Student: The target is shikimate kinase from Peptoniphilaceae: MKNIVIIGMPGVGKTSVADAIGAITGQTVIDIDREIEKQHGPIPDIFREKGEPHFRAIEKQTVAQAAKTENTVIATGGGSVLDEDNIRALRASGTLYWIRRPLEELAQNGRPLSAGGMNALKTLWDERKELYAEAADSEIKNETIKGTAEEIIKKHGQR

The starting minibinder is: QSEFEDYLPYWRREFRRRRRGRQSEEEIEEEIEELEEFFRNIASGSRESQELALEVMAVALAA

In silico complex, binder last:
């Protein structure tokens, strides 16, 4: 059975949805960022010590390995779509589900008192929104973790 | 969480380096204060929220 691949902005709930699917179906869950941290240490430390380009190289390597599995739920980091090789690898063995939340909900834990912070968040979204749209087989609003997980399971089972 | 706090001094140094000559030192420090508060508040949530903060911080450096 093809992999269930979850893409979307950081903070939209990809890990939670993947874990919920695994709990419902019994499928193995691979969270790419969790795998990176298991093998290489905390992601903030990687950024500080080695830089973002090095993190992206580790991410690409980890995505390639995850894409070799089957019947697996794969939660991706939000920046995975920046490299078309990642999308190609994931699509070869899986179906891509883009989950979304309103951008202002992503910022609300931060209580945006910074125009610069909000501008940076909007810039991140503008850089990525078309990449997610082009990569995705389906787009789903993530209103509840359980509801989203059930919708993905249903859509994935209809193939 | 302490790993995210350890990243902030690095980010702050890079932000200063990229903005010197473009803005006054006072403007740079005001922006750092506002941006770091924003980033900390985002990062205080889940692990995914910490990832969001890191990626927003990278965009802020490039601006």
């Amino acid at each position: 059975m093809k992999n269930i691949v979850i893409i979307g902005m950081p903070g939209v709930g990809k890990t939670s949805v993947a874990d919920a699917i695994g709990a419902i179906t019994g499928q193995t869950v691979i969270d790419i960022d969790r795998e990176i941290e298991k093998q290489h240490g905390p992601i903030p430390d990687i950024f500080r010590e080695k830089g973002e380009p090095h993190f992206r190289a580790i991410e690409k390597q980890t995505v390639a390995q995850a894409a070799k599995t089957e019947n697996t739920v794969i939660a991706t980091g939000g920046g995975s779509v920046l490299d078309e090789d990642n999308i190609r690898a994931l699509r070869a063995s899986g179906t891509l589900y883009w989950i979304r939340r309103p951008l202002e909900e992503l910022a609300q834990n931060g209580r945006p008192l910074s125009a610069g912070g909000m501008n940076a968040l909007k810039t991140l979204w503008d850089e990525r929104k078309e990449l997610y749209a082009e990569a995705a087989d389906s787009e789903i609003k993530n209103e509840t973790i359980k509801g989203t997980a059930e919708e993905i399971i249903k859509k994935h089972g209809q193939r | 969480q302490s790993e995210f706090e350890d990243y902030l001094p690095y980010w702050r140094r890079e932000f200063r380096r990229r903005r010197r000559g473009r803005q006054s030192e006072e403007e740079i420090e005001e922006e750092i204060e506002e941006l770091e508060e924003f980033f900390r508040n985002i990062a205080s949530g889940s692990r995914e929220s910490q990832e969001l903060a890191l990626e927003v911080m990278a965009v802020a450096l490039a601006a």

Tutor: Every structure and binding effect here, however believable, is computed rather than measured.

Student: What does P to D at position 9, in the binder's first helix, do?

Tutor: Predicted affinity increases, and this variant becomes the parent sequence. Neither residue keeps steady contact with the target, although the binder's D6 now lies against target R48. Proline lacks the backbone hydrogen that helices use for bonding, so removing it may steady this helix.

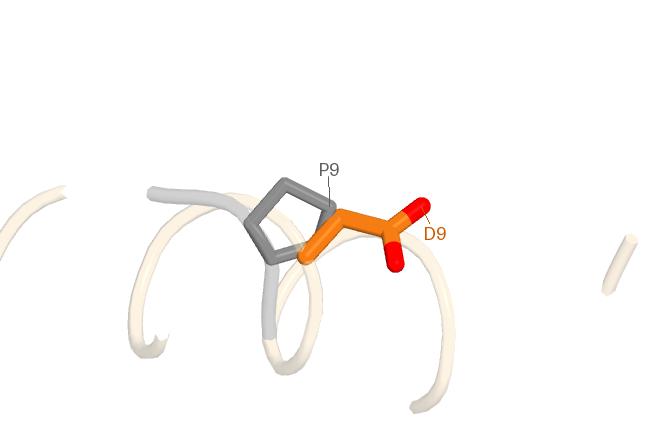
P to D at position 9, with no target residue near enough to draw; close-ups show old side chains gray, new ones orange and target residues blue. Each close-up shows one of several predicted models, with close polar atoms joined by dashes; the text goes by what most predictions agree on, which may be fewer bonds.

Student: And E to A at position 37, in the second helix?

Tutor: It is a predicted gain and is carried forward. Neither side chain touches the target consistently, so contacts don't explain it. Alanine's preference for helices may contribute.

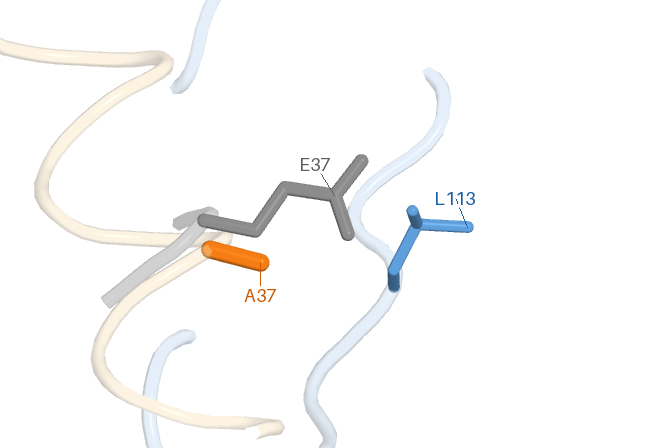
E to A at position 37, with target L113.

Student: What about D to R at position 6 with Y to F at position 7?

Tutor: The pair is expected to help, and both join the parent sequence. D6 sits near the target's similarly charged D45, whereas R6 forms a salt bridge with it, despite being close to the positive target R48. F7 keeps tyrosine's contacts with target F47 and R48. The charge reversal is a plausible cause, but neither mutation is tested alone.

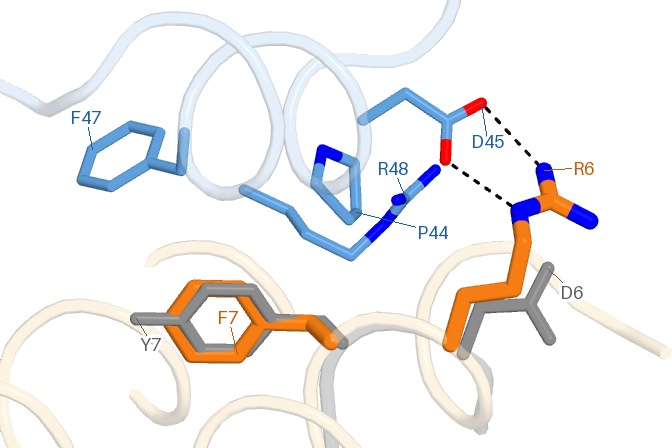
D to R at position 6 and Y to F at position 7, with target P44, D45, F47 and R48.

Student: How about E to P at position 3, N to G at 41, G to E at 45 and A to R at 62?

Tutor: Predicted binding is improved, and all four are kept. P3, near the binder's start, meets target P42 and P44 as glutamate does. G41 gives up asparagine's hydrogen bond to the backbone of target R111. E45 and R62, replacing residues with little or no contact, form salt bridges with target R101 and E127, respectively. This variant can't tell us which mutation matters.

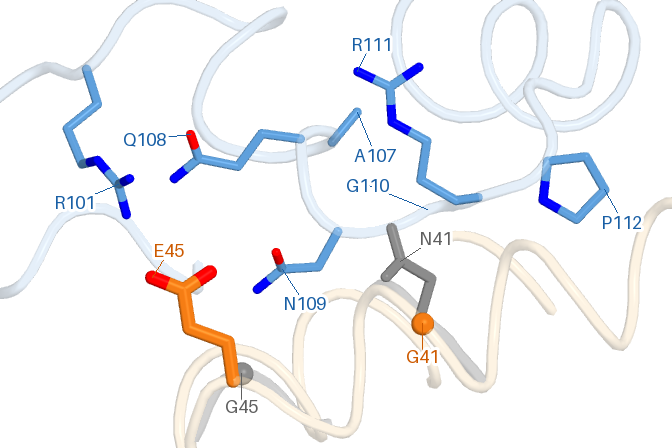
N to G at position 41 and G to E at position 45, with target R101 and A107 through P112.

Student: What comes of E to D at position 34 with L to S at position 52?

Tutor: This is a poorer predicted binder, so the parent sequence stays. The shorter D34 still hydrogen-bonds to target S114 but misses the backbone of A115. In the third helix, S52 keeps leucine's contact with target P10 but loses L106. Either shortening could be responsible.

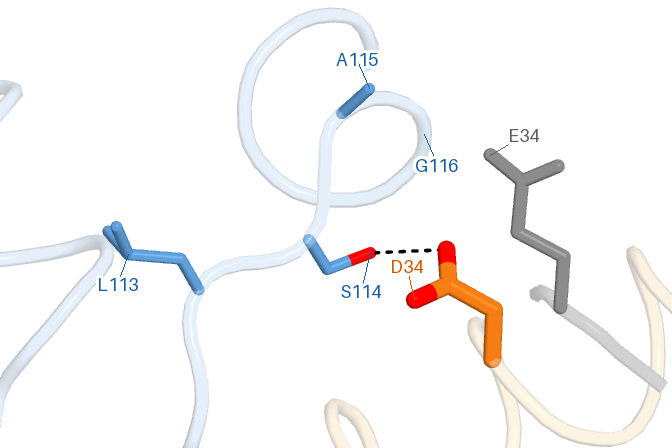
E to D at position 34, with target L113 through G116.

Student: And E to Y at position 48, in the third helix?

Tutor: Predicted affinity decreases. E48 hydrogen-bonds to the backbone of target G13, while tyrosine loses that bond and rests against target T15. The backbone NH groups of this glycine-rich loop probably suit a carboxylate better than a neutral ring.

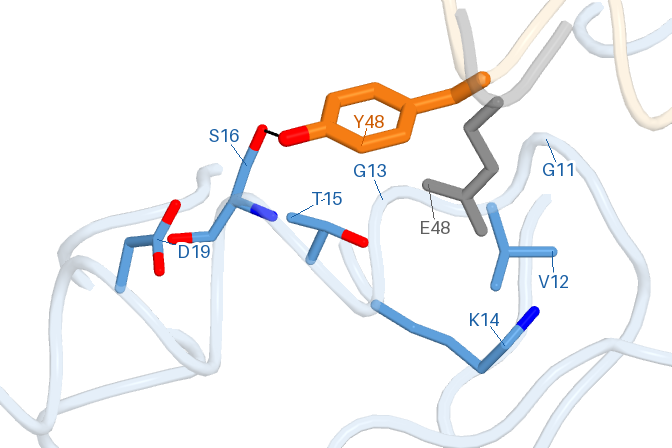
E to Y at position 48, with target G11 through S16.

Student: What does L to F at position 52 do alone?

Tutor: It brings a large predicted loss. Phenylalanine keeps target P10 and L106 and adds G11 and L121, but the binder's F38, I42 and E48 lose contacts. The ring may be too bulky, pushing its neighbors out of place.

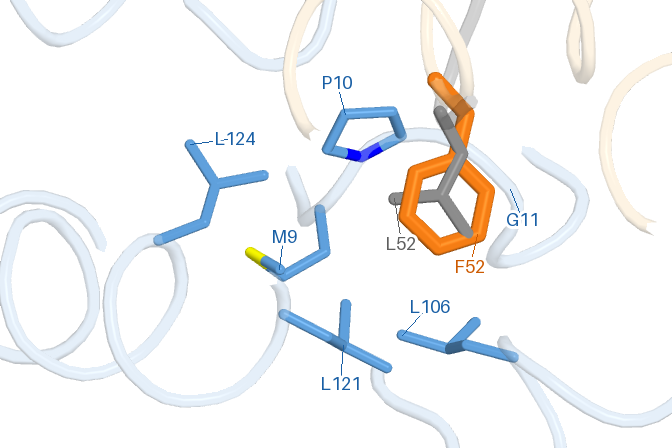
L to F at position 52, with target P10, G11, L106 and L121.

Student: What about R to S at position 47 with Q to L at position 50?

Tutor: Together they are expected to hurt. S47 loses arginine's salt bridge to target E37, while L50 settles against target P44, which glutamine only grazes. The lost charge pair may outweigh the new nonpolar contact, though the effects aren't separated.

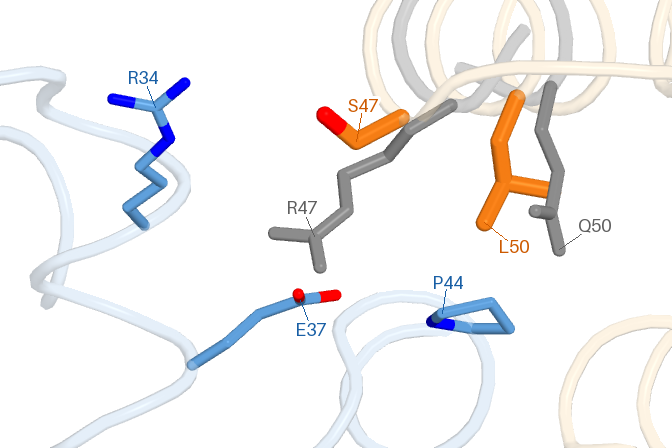
R to S at position 47 and Q to L at position 50, with target R34, E37 and P44.

Student: And F to L at position 4, in the first helix?

Tutor: Predicted binding is sharply reduced. F4 only brushes target P44, and leucine actually makes firmer contact, so the interface doesn't explain this. The ring might support the binder's own fold.

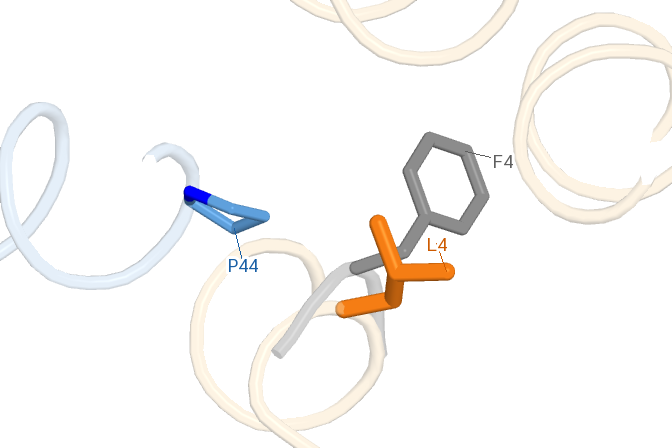
F to L at position 4, with target P44.

Student: How does F to L at position 38, in the second helix, fare?

Tutor: It is a much poorer predicted binder. F38 nestles among target A107, G110, S114, G117 and M118. Leucine retains only G117 and picks up L113, and the binder's E34 loses its hydrogen bonds. The flat ring seems to fit this stretch of target and hold it beside E34.

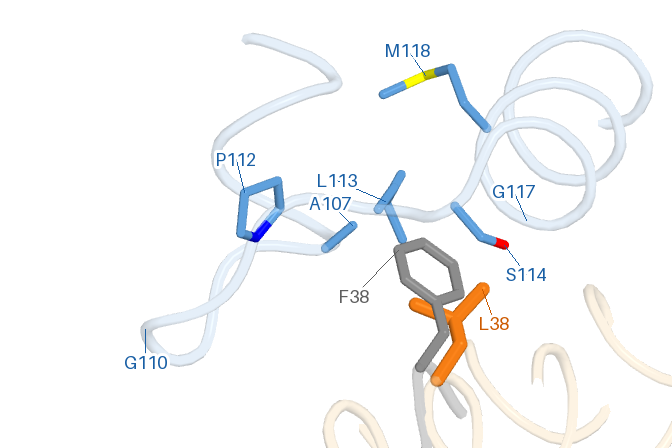
F to L at position 38, with target A107, G110, L113, S114, G117 and M118.

Student: What about I to N at position 42?

Tutor: The result is a predicted loss. I42, a turn along from F38, leans on target A107, whereas asparagine merely skims target N109 and G110. The binder's E34 also loses its bond to target S114. A polar amide probably suits this nonpolar spot less well.

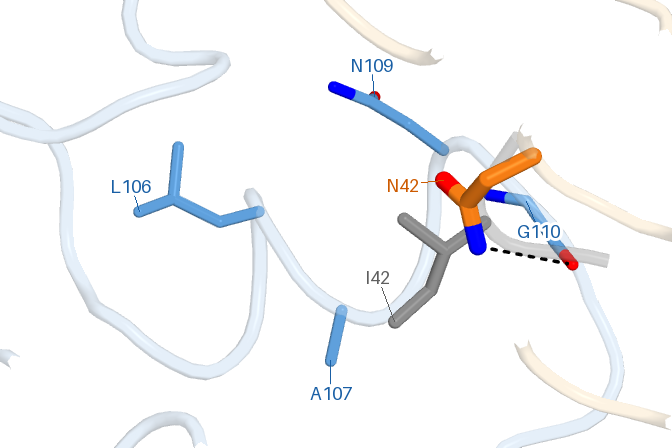
I to N at position 42, with target L106, A107, N109 and G110.

Student: And F to N at position 7 with E to V at position 55?

Tutor: Predicted affinity decreases steeply, and the variant has no reliable modelled placement, so its contacts are unknown. In the parent sequence, F7 lies against target F47 and R48, and E55 forms salt bridges with target R56 and R128. Losing either the ring or the charge could be costly.

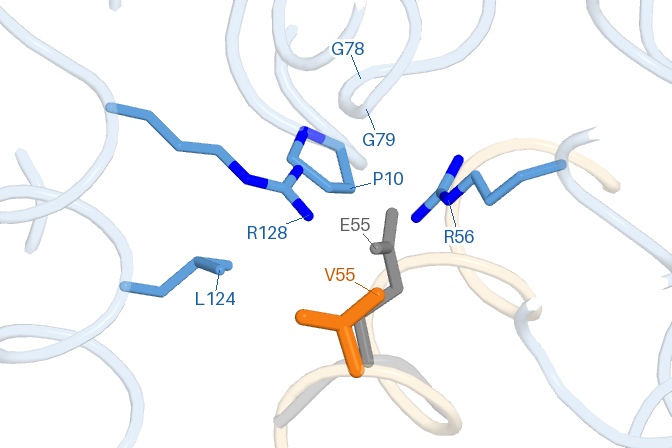
E to V at position 55, with target R56, L124 and R128.

Student: What happens with F to W at position 38?

Tutor: Predicted binding is greatly reduced. Tryptophan trades all of phenylalanine's contacts for target L113, and the binder's E34 again loses its hydrogen bonds. Since leucine also fares badly, the site appears to select for shape as well as hydrophobicity.

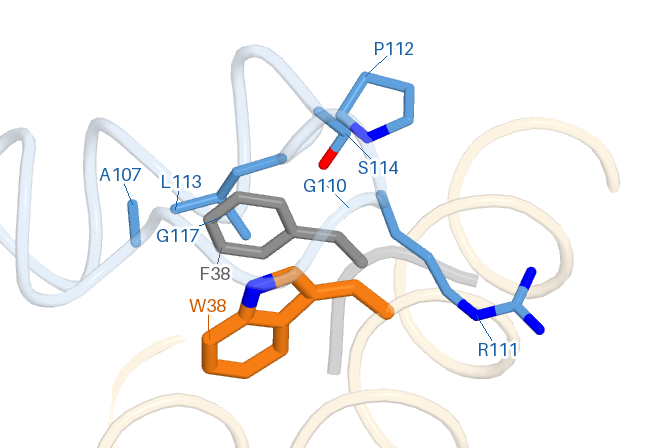
F to W at position 38, with target A107, G110, L113, S114 and G117.

Student: How about F to I at position 7, L to K at 35, E to I at 51 and V to A at 59?

Tutor: The combination is expected to hurt considerably. I7 keeps target F47 and R48 and adds P44, while I51 shifts from target P10 to I43. K35 loses leucine's contact with target G116, and A59 loses valine's with target A120, T123 and L124. Lost nonpolar contact is a reasonable suspect, but no single mutation can be blamed.

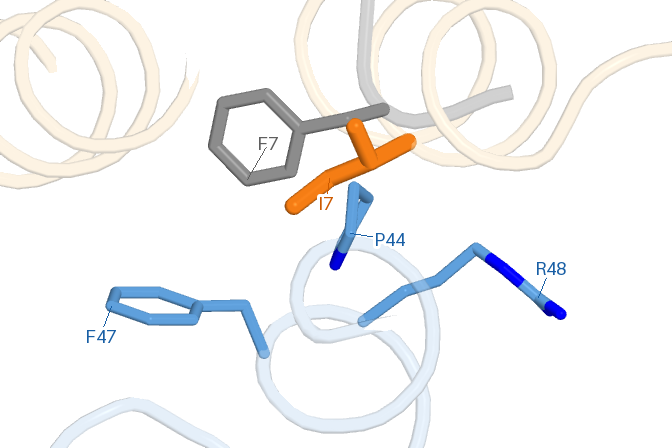
F to I at position 7, with target P44, F47 and R48.

Student: And E to F at position 34?

Tutor: That gives a large predicted loss. Glutamate hydrogen-bonds to target S114 and the backbone of A115. The ring can't replace those bonds and scarcely reaches target P112 and S114, suggesting that this position needs a hydrogen-bond acceptor.

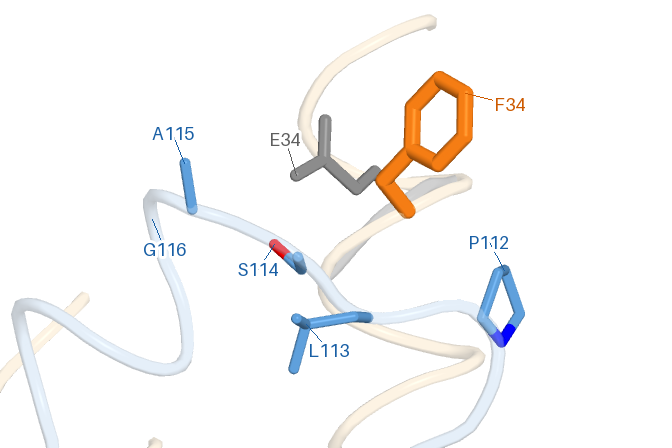
E to F at position 34, with target P112 through G116.

Student: What does V to L at position 59, in the third helix, do?

Tutor: Predicted affinity decreases. Leucine keeps target T123 and L124 but loses A120, and the binder's E55 slips off L124. The more compact valine probably sits better against this target helix.

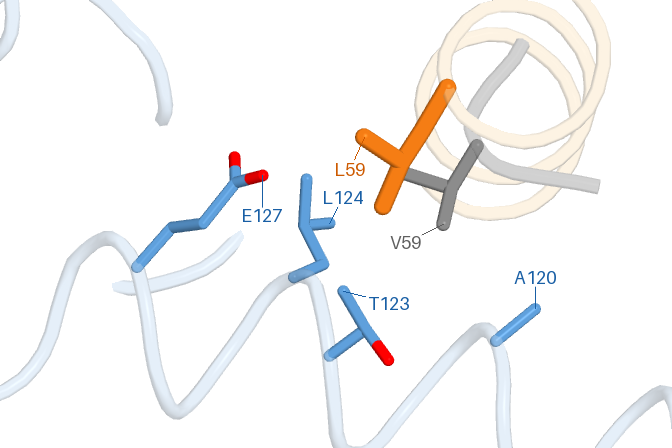
V to L at position 59, with target A120, T123 and L124.

Student: And E to R at position 51?

Tutor: Predicted binding is essentially unchanged, and the parent sequence stays. E51 touches target P10 and sits near the negative target D33. Arginine forms salt bridges with target D33 and E59, but leaves P10 and approaches the positive target R56. These effects may cancel.

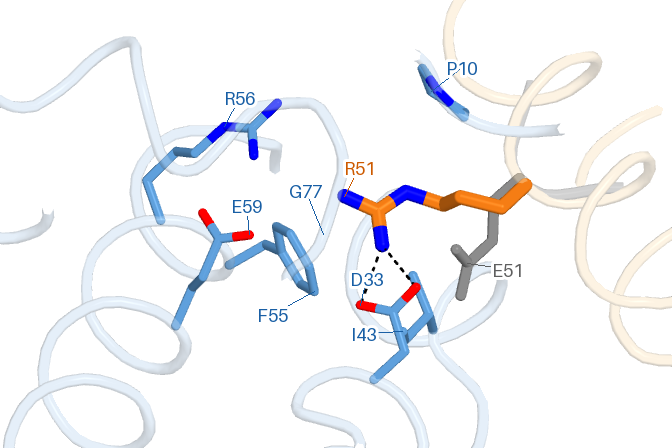
E to R at position 51, with target P10, D33, R56 and E59.

Student: What about F to M at position 38 with E to Q at position 48?

Tutor: This variant is a far poorer predicted binder. M38, like leucine, reaches only target L113 and G117. Q48 hydrogen-bonds to target S16 instead of the G13 backbone. Both positions have suffered from single mutations, so both may contribute.

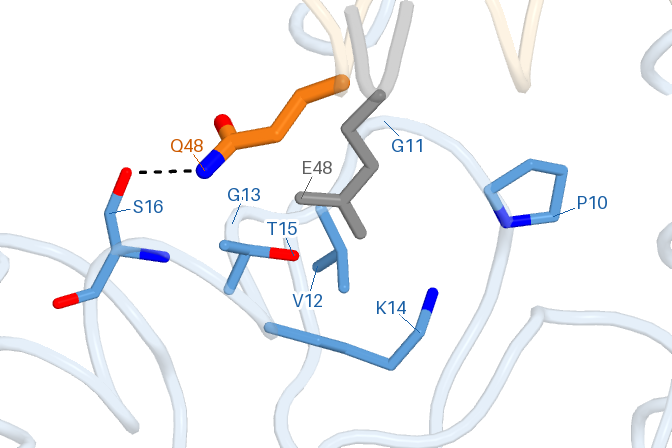
E to Q at position 48, with target G13 through S16.

Student: And E to Q at position 45 with R to A at position 62?

Tutor: Predicted affinity stays about level, so neither is adopted. The salt bridges to target R101 and E127 disappear. A62 has no steady contact, while Q45 hydrogen-bonds to the backbone of target L106 and touches Q108. The bridges therefore look dispensable, or the new contacts compensate.

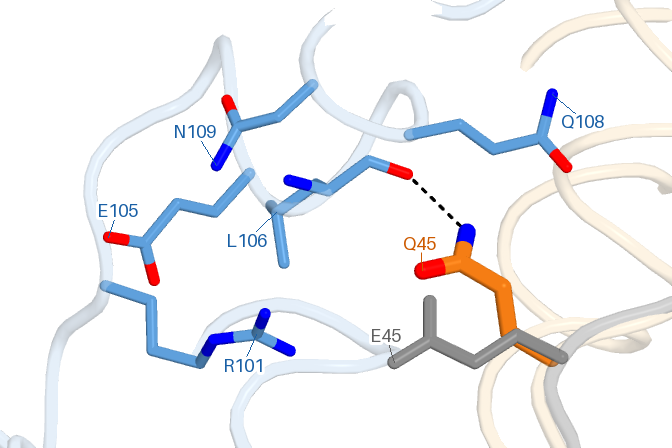
E to Q at position 45, with target R101, L106 and Q108.

Student: Which design is best overall?

Tutor: It is the parent sequence formed by the mutations at positions 3, 41, 45 and 62, which also carries those at 6, 7, 9 and 37. It is a far better predicted binder than the start, with a confidently modelled interface: QSPFERFLDYWRREFRRRRRGRQSEEEIEEEIEELEAFFRGIASESRESQELALEVMAVALRA

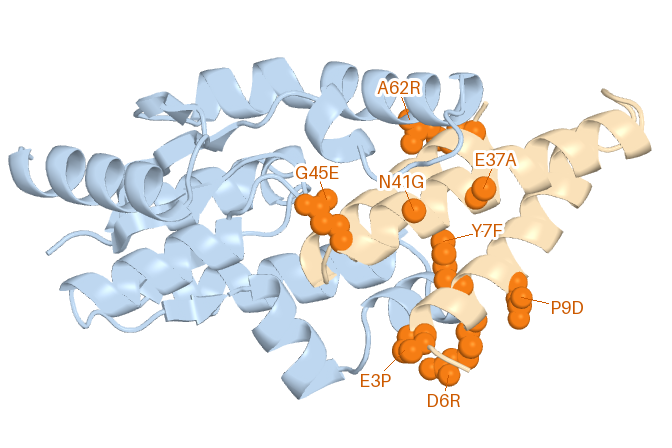
The final complex, with the target pale blue, the binder pale orange and side chains that differ from the start as orange spheres.

Student: So what does this target want from a binder?

Tutor: The predictions favor closely fitted nonpolar side chains: phenylalanine at binder position 38 against the target stretch from A107 to M118, isoleucine at 42 beside A107, leucine at 52 against P10 and L106, and valine at 59 against A120, T123 and L124. They also favor glutamates at 34 and 48, bonding to the target's S114–A115 and G13, respectively.

Evidence from combined mutations more tentatively supports binder R6 opposite target D45, F7 against target F47 and R48, R47 opposite target E37, and E55 reaching target R56 and R128. Binder positions 45, 51 and 62 appear more tolerant.

Away from the main contacts, the predictions favor keeping binder F4, with aspartate over proline at 9 and alanine at 37. They argue against resizing the fitted side chains, putting rings at 34 or 48, or assuming that extra contacts mean higher predicted affinity.